# Nanobody variants against a MoaD family protein

The target was a MoaD family protein from Synergistales.

Target sequence: MKVLFFATFRELAGRREDQAEASTVRELLEVLSRRYGRSFHDAVLKDGAMSDQVIVLVNGHHVAHLDGEETRLNPDDQVSIFPVIGGG

Starting nanobody, numbered sequentially along the chain: EVQLVESGGGLVQPGGSLRLSCTASGMIFNILSIGWYRQAPGNQRELAATIYNKNGLKYADSVKGRFTISRDKNTVYLQMNSLKPEDTAVYYCHLLKIDEEEGVYQYWGQGTQVTVSS

This is the structural model for those sequences.
């Protein structure tokens, strides 16, 4: 599927977009972490699970409103990755 | 910059109703979601109801059919009917705003207490 990186993730990945294959959002974050290294890993995963400091959209829908990190992914999907930034 | 102001909490008998409101102040564009989380003593904060992606609605199973979320511009409402003691919690307004250059801003209200007791 197509993966879009936003904000600080553009710096962590060194690009605005990539292609990857994974069955779930969690698996995708693991694949990308192996590809981009420790700084990316620590931004998206904590203790083997999706971090609460990252927002993942699947086709524009926040995964918290789907099945969370176990949301299933298809080859046609578009995944967008954003950091959570504090409002206060 | 963004502030969330909740109101409408209080003490009510079982079977009663309350209507919560949350007004988001500040310049707000690109709202990803706006809604309500709740936290009972000793429990983790859980989603109660949210409006996401313009028209999407999500409710916790425990409140379906009894709670209705609605939005008018920068104000979101939670109509709570047929209230039960297990609905007792602090209810927090929650807003996510997307910025493609900075990320997703997350805002929480200070909370409003809802108590359902005989």
């Amino acid at each position: 599927m197509k993966v879009l990186f936003f904000a600080t993730f553009r710096e962590l990945a060194g690009r605005r977009e990539d292609q990857a294959e994974a069955s779930t959002v969690r698996e995708l974050l693991e694949v990308l972490s192996r590809r981009y290294g420790r700084s990316f890993h620590d931004a998206v995963l904590k203790d083997g699970a999706m971090s609460d400091q990252v927002i993942v959209l699947v086709n524009g829908h926040h995964v918290a409103h789907l099945d969370g990190e176990e949301t299933r992914l298809n080859p046609d999907d578009q995944v967008s990755i954003f950091p959570v930034i504090g409002g206060g | 910059e963004v502030q969330l102001v909740e109101s409408g909490g209080g003490l009510v008998q079982p079977g009663g109703s309350l209507r919560l409101s949350c007004t988001a102040s500040g310049m707000i564009f690109n709202i990803l979601s706006i809604g309500w989380y709740r936290q009972a003593p000793g429990n983790q904060r859980e989603l109660a109801a949210t409006i996401y992606n313009k028209n999407g609605l999500k409710y916790a199973d425990s409140v379906k059919g009894r709670f209705t979320i609605s939005r008018d511009k920068n104000t979101v409402y939670l109509q709570m009917n047929s209230l039960k003691p297990e609905d007792t919690a602090v209810y927090y307004c929650h807003l996510l705003k997307i910025d493609e250059e900075e990320g997703v801003y997350q805002y929480w209200g200070q909370g409003t207490q809802v108590t359902v007791s005989s």

All structures and binding effects described here were predicted by computation, and none was measured.

## CDR1 and CDR2 at the target's G60–H62 loop

The first variant paired the binder swaps N53F and E102D, and it ranked far worse than the starting design. In CDR2, N53 had hydrogen-bonded to the backbone of target G60 and packed against target H61. Phenylalanine, which has no polar group to make such a bond, only grazed G60. Position 102 in CDR3 stayed in marginal contact with target A7, P83 and I85, and binder K58 gained packing on target H65. The changes at 53 were the likelier cause, although neither swap was tested alone.

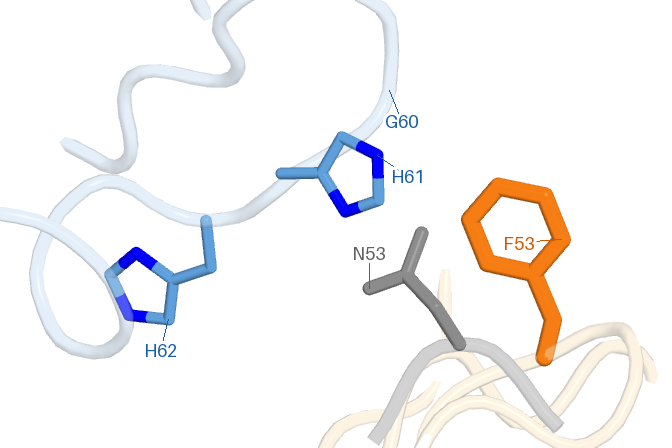
N53F is shown with target G60, H61 and H62, with the old side chain in gray, the new one in orange and target residues in blue, as in all close-ups. Only one of the repeated predictions is pictured each time, with dashes for its possible hydrogen bonds; some don't hold up in repeat predictions, and the text doesn't count them.

With G56D in CDR2, predicted binding was weaker. The glycine had made no steady contact with the target. The aspartate only brushed target H61, while binder N53 gained a hydrogen bond to that histidine. These contacts did not explain the decline.

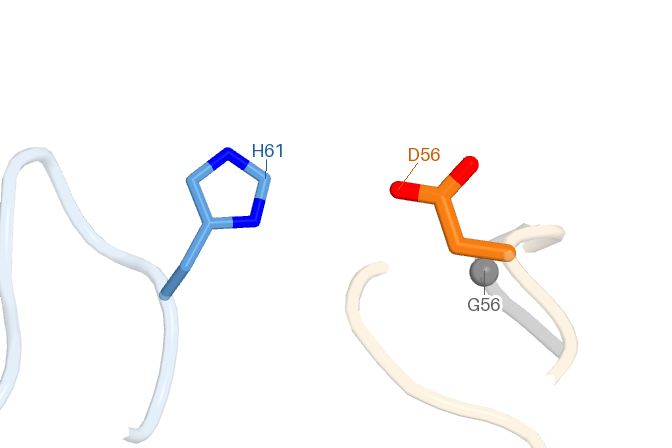
G56D is shown beside target H61.

Combining L32I in CDR1 with N53S made the modelled interface deteriorate sharply. L32 had packed against target L57 and H62, whereas isoleucine kept only L57. Serine at 53 lost the bond to the target G60 backbone and made only slight contact with G60 and H61, perhaps because it was too short. Either loss could have contributed.

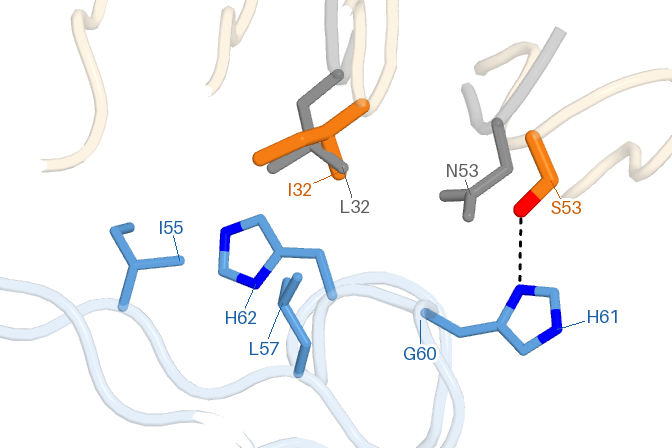
L32I and N53S are shown with target I55, L57, G60, H61 and H62.

## Contacts around target H62, H65 and F82

The CDR3 swap L96N ranked worse than the incumbent, which was still the starting design. Leucine had lightly touched target I55 and H62. Asparagine kept only the faint H62 contact, so it gave up a little nonpolar surface without forming a hydrogen bond in return.

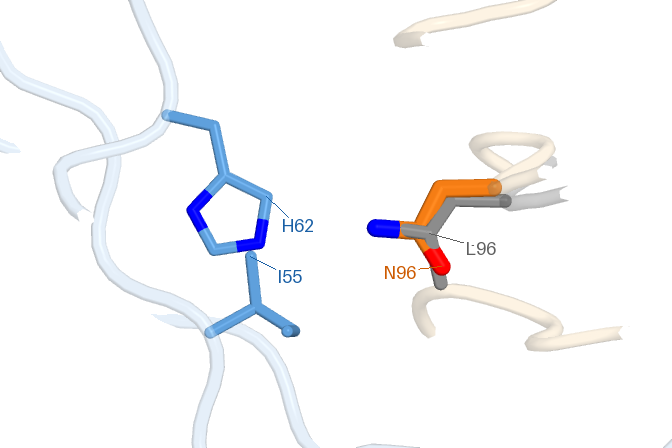
L96N is shown with target I55 and H62.

L96E at the same position also weakened predicted binding. Glutamate left target I55 but accepted a hydrogen bond from target H62, and binder K58 gained packing on target H65. In this background, the new bond may not have repaid the cost of removing water from a charged group.

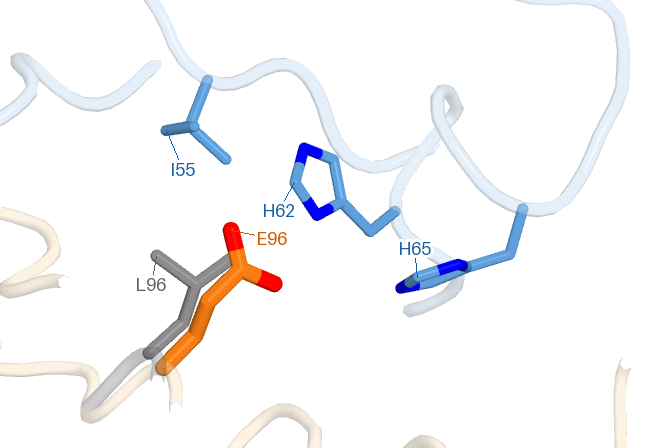
L96E is shown with target I55, H62 and H65.

T50S in CDR2 left the ranking about the same and was not kept. Threonine had packed against H65, on a target helix. Serine, which lacks the methyl group, hydrogen-bonded to it instead, and binder K58 again gained packing there. One kind of contact apparently substituted for the other.

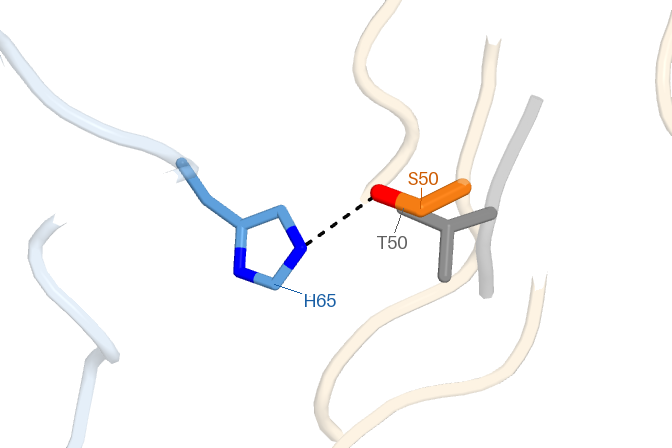
T50S is shown beside target H65.

Predicted binding was essentially unchanged by I98L in CDR3, so the incumbent stayed. Both isomers packed against F82, on a target strand. That aromatic ring seemed to accept either shape of branched hydrocarbon.

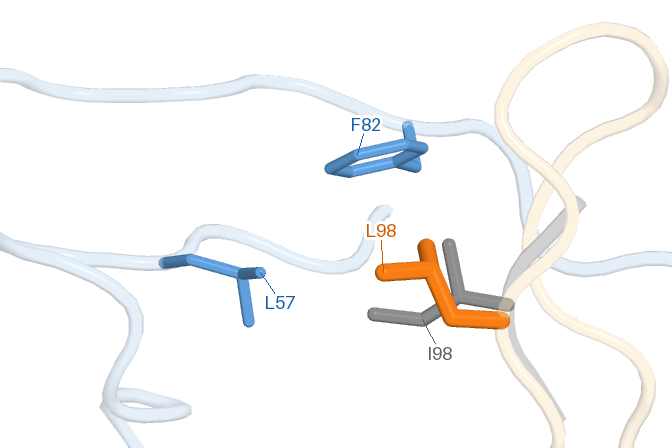
I98L is shown with target L57 and F82.

The modelled interface deteriorated with L32K. Leucine's packing on target L57 and H62 gave way to a lysine hydrogen bond with the target G60 backbone, and binder N53 lost its own bond to that backbone. Binder Y52 gained packing on target H61, as did binder L47 and K58 on target H65. The lysine probably just displaced an existing bond while sacrificing a useful hydrophobic contact.

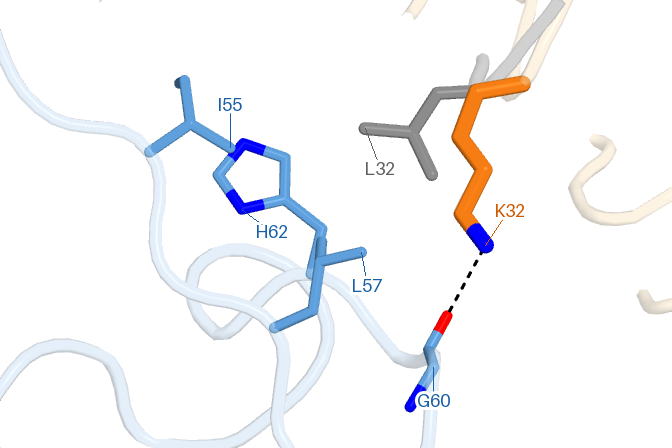
L32K is shown with target I55, L57, G60 and H62.

A variant carrying Y52S and L96E ranked better and became the incumbent, with both swaps carried forward. Serine at 52 in CDR2 still packed against target H65, as tyrosine had, and E96 replaced leucine's light contacts with a hydrogen bond to target H62. Binder N53 lost its bond to target G60, while binder K54 began packing on target G60 and H61.

Because L96E alone had ranked worse, the gain depended on Y52S, either by itself or in cooperation with the glutamate. Removing the bulky ring may have let CDR2 settle differently against the target loop. The N53 bond was evidently dispensable in this arrangement.

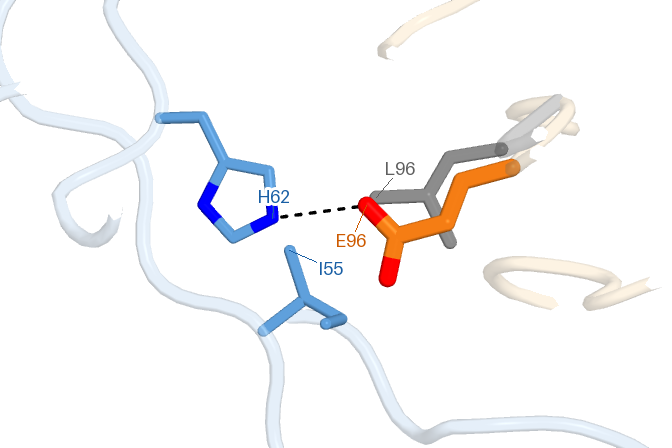
The L96E swap of this pair is shown with target I55 and H62.

I98D ranked far worse than the new incumbent. Isoleucine had packed against target F82, but with aspartate the binder could not be placed reliably, so no new contacts could be assigned. A short, charged side chain is a poor partner for a phenyl ring, which plausibly explains the contrast with leucine.

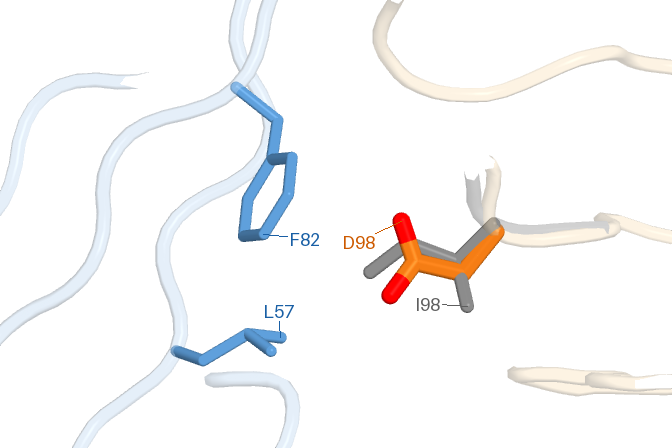
I98D is shown with target L57 and F82, with the variant superimposed on the earlier design's pose.

When T50S was tried again, now alongside S52 and E96, the modelled interface improved and the swap was kept. In this background, threonine both packed against target H65 and hydrogen-bonded to it, and serine retained the bond. No contact was added to explain the gain. Losing the methyl group may have eased the fit in the altered CDR2, which would be consistent with the swap's earlier neutral result.

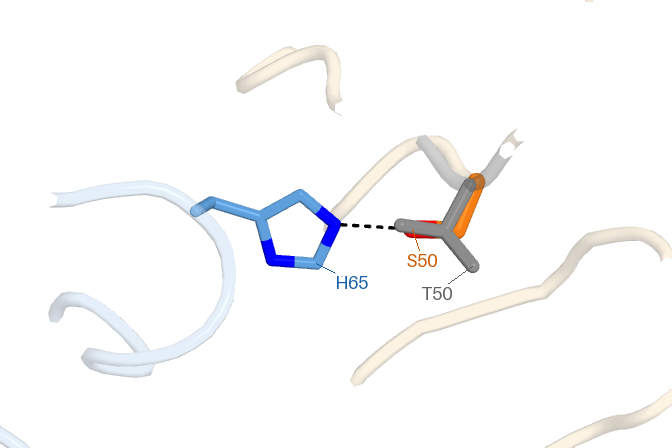
T50S is shown beside target H65 in the binder carrying S52 and E96.

## The CDR3 turn and the CDR2 face at target H65

Predicted binding was much weaker with G103Q. The CDR3 glycine had lain in light contact with target A7, F82, P83 and I85, whereas the glutamine variant gave no dependable binding geometry. Glycine needs little room and can adopt backbone angles that other residues disfavor. Either property could have mattered here, next to the backbone hydrogen bonds between binder V104 and target P83 and I85.

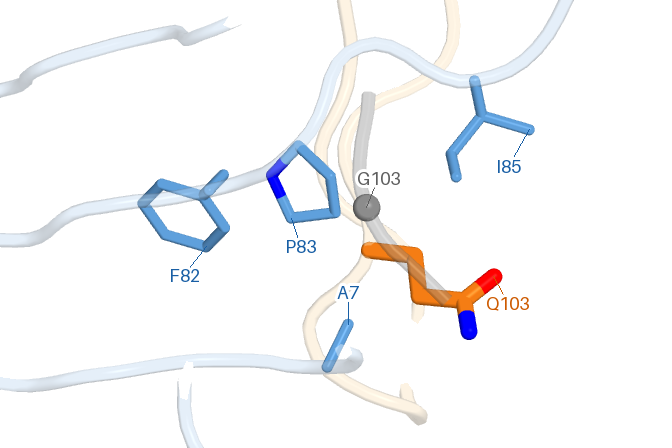
G103Q is shown with target A7, F82, P83 and I85.

The binder's own L57, in CDR2, was next swapped in L57D, which ranked worse. Both side chains made only glancing contact with target H65. The larger changes were nearby: binder N55 gained a hydrogen bond and packing with target H61, while binder K54 lost its packing there. This suggested an unfavorable shift of the loop.

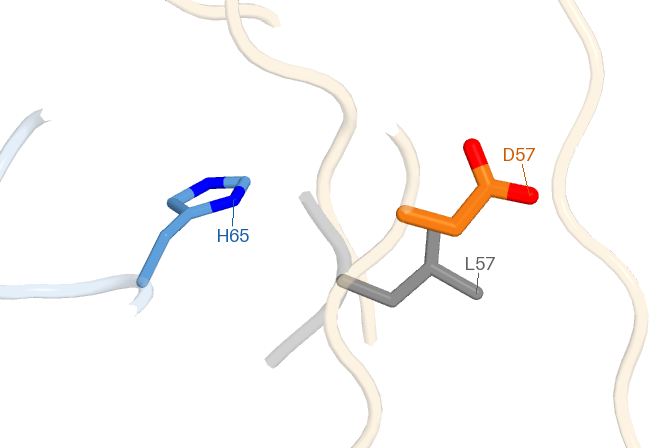
The binder swap L57D is shown beside target H65.

G56D, repeated on the incumbent carrying S50, S52 and E96, strengthened predicted binding and was carried forward. Glycine had only skimmed target H65. Aspartate packed against it and hydrogen-bonded to target H61, although binder Y107 lost its packing on target G87. In the starting design, the same aspartate had made neither contact and had ranked worse. The intervening swaps had probably brought position 56 within reach of both histidines.

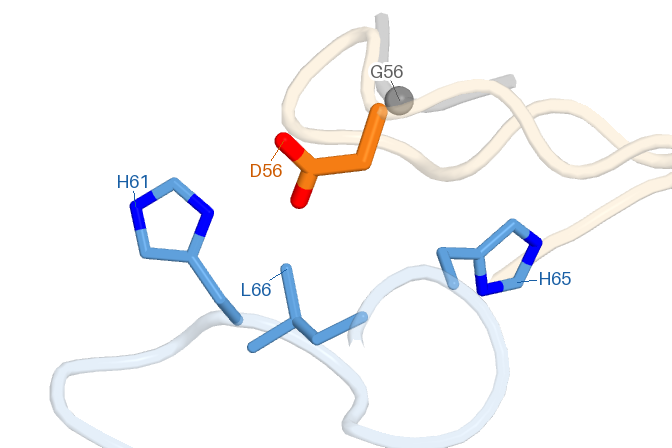
G56D is shown with target H61, H65 and L66.

S50K made no appreciable difference to the ranking and was not adopted. Serine had both hydrogen-bonded to and packed against target H65. Lysine lost the bond but extended the packing to target A64. Binder S33 gained a hydrogen bond and packing with target H65, and binder D56 gained a backbone hydrogen bond to it. These additions seemed only to balance the loss of the serine's bond and the cost of accommodating a long, charged side chain.

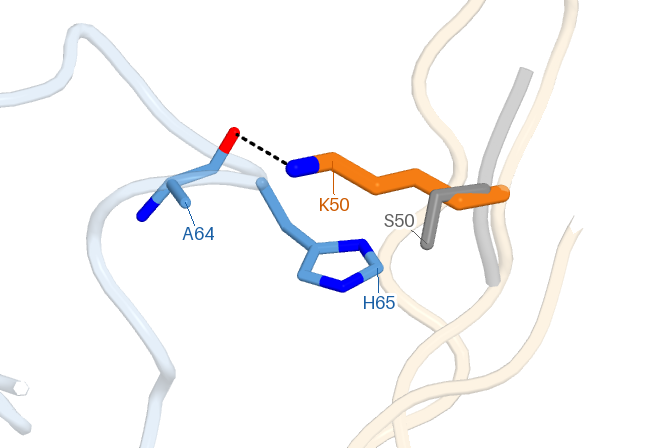
S50K is shown with target A64 and H65.

## The target's C-terminal tail and histidine patch

Together, E96S and Y105W in CDR3 weakened predicted binding. Serine at 96 lost glutamate's hydrogen bond to target H62 and had no steady contact of its own. Tryptophan extended the tyrosine's packing from target I85 to G86 and G87. Binder Y107 gained packing on target G87 and G88, while binder L32 lost target L57. Added contact with a glycine-rich, probably flexible tail may have been worth less than the contacts lost, but the two swaps were not separated.

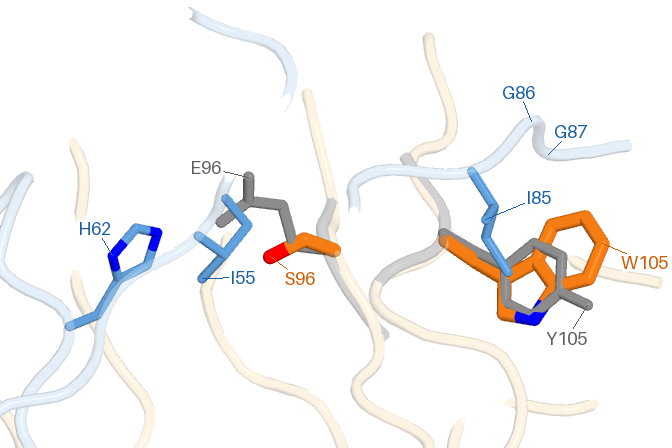
Y105W and E96S are shown with target I55, H62, I85, G86 and G87.

The pair K54N and I98E ranked far worse than the incumbent. Asparagine at 54 kept lysine's packing on target H61 but lost target G60. Glutamate at 98 still packed against target F82, but brought a charge to a contact that isoleucine had kept nonpolar. The earlier I98D result made position 98 the main suspect, though K54N may have contributed.

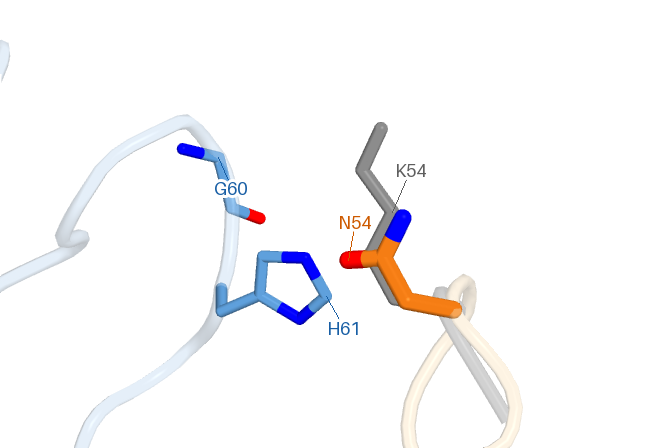
The K54N swap of this pair is shown with target G60 and H61.

With D56Y, the modelled interface deteriorated. Aspartate had hydrogen-bonded to target H61 and packed against target H65. Tyrosine packed against target H61, H65 and L66 but made no such bond. Broader coverage apparently did not replace a well-placed polar partner.

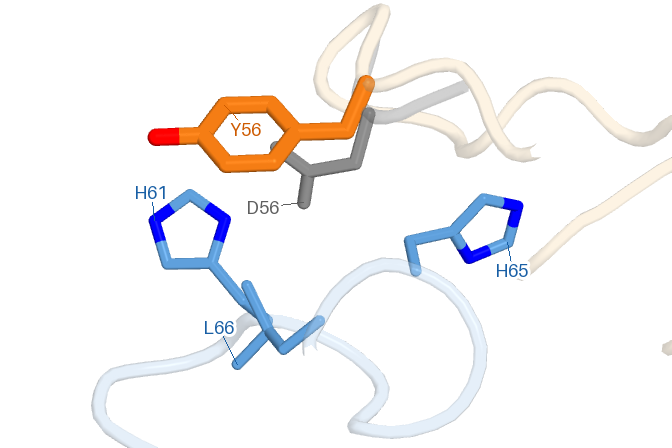
D56Y is shown with target H61, H65 and L66.

## The whole interface

The best design carried T50S, Y52S, G56D and L96E. It ranked far better than the starting design, and its interface was predicted with confidence.

Final nanobody: EVQLVESGGGLVQPGGSLRLSCTASGMIFNILSIGWYRQAPGNQRELAASISNKNDLKYADSVKGRFTISRDKNTVYLQMNSLKPEDTAVYYCHLEKIDEEEGVYQYWGQGTQVTVSS

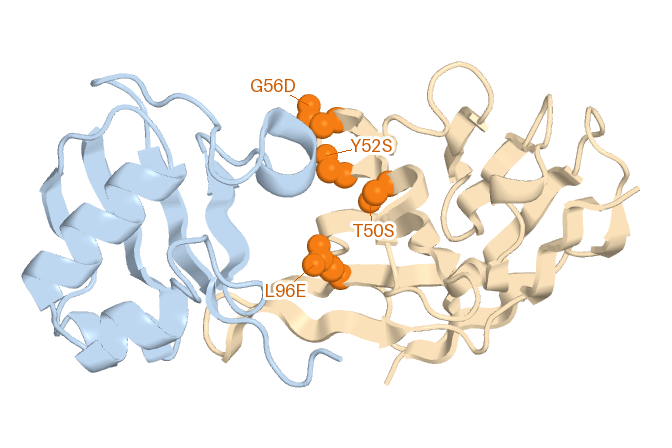
The final complex is shown with the target in pale blue, the binder in pale orange and the side chains that differ from the start as orange spheres.

The predictions favored small or polar partners for the target's histidines. Binder S50 hydrogen-bonded to target H65, binder D56 to target H61 and binder E96 to target H62. Binder S52 and K58 packed against target H65, and binder K54 against target G60 and H61. These preferences depended on context, since the swaps at 50, 56 and 96 helped only in designs that also carried S52.

On the target's strands, the predictions favored aliphatic side chains: binder L32 against target L57, isoleucine or leucine at 98 against target F82, and binder V104 against target I55 and F82. V104 also paired its backbone with target P83 and I85. Around it, binder Y105 packed on target I85, binder Q106 on target V84 and binder E100 on target F6, while binder E101 formed a salt bridge with target R10. Most of these CDR3 positions were never varied alone, so their individual importance remained open.

The predictions argued against acidic residues at binder 98 or 57, lysine at 32, tyrosine in place of D56 and glutamine in place of G103. Overall, they favored nonpolar packing on the target's strands, a compact CDR3 turn and well-placed hydrogen bonds to the histidines over simply covering more of the target.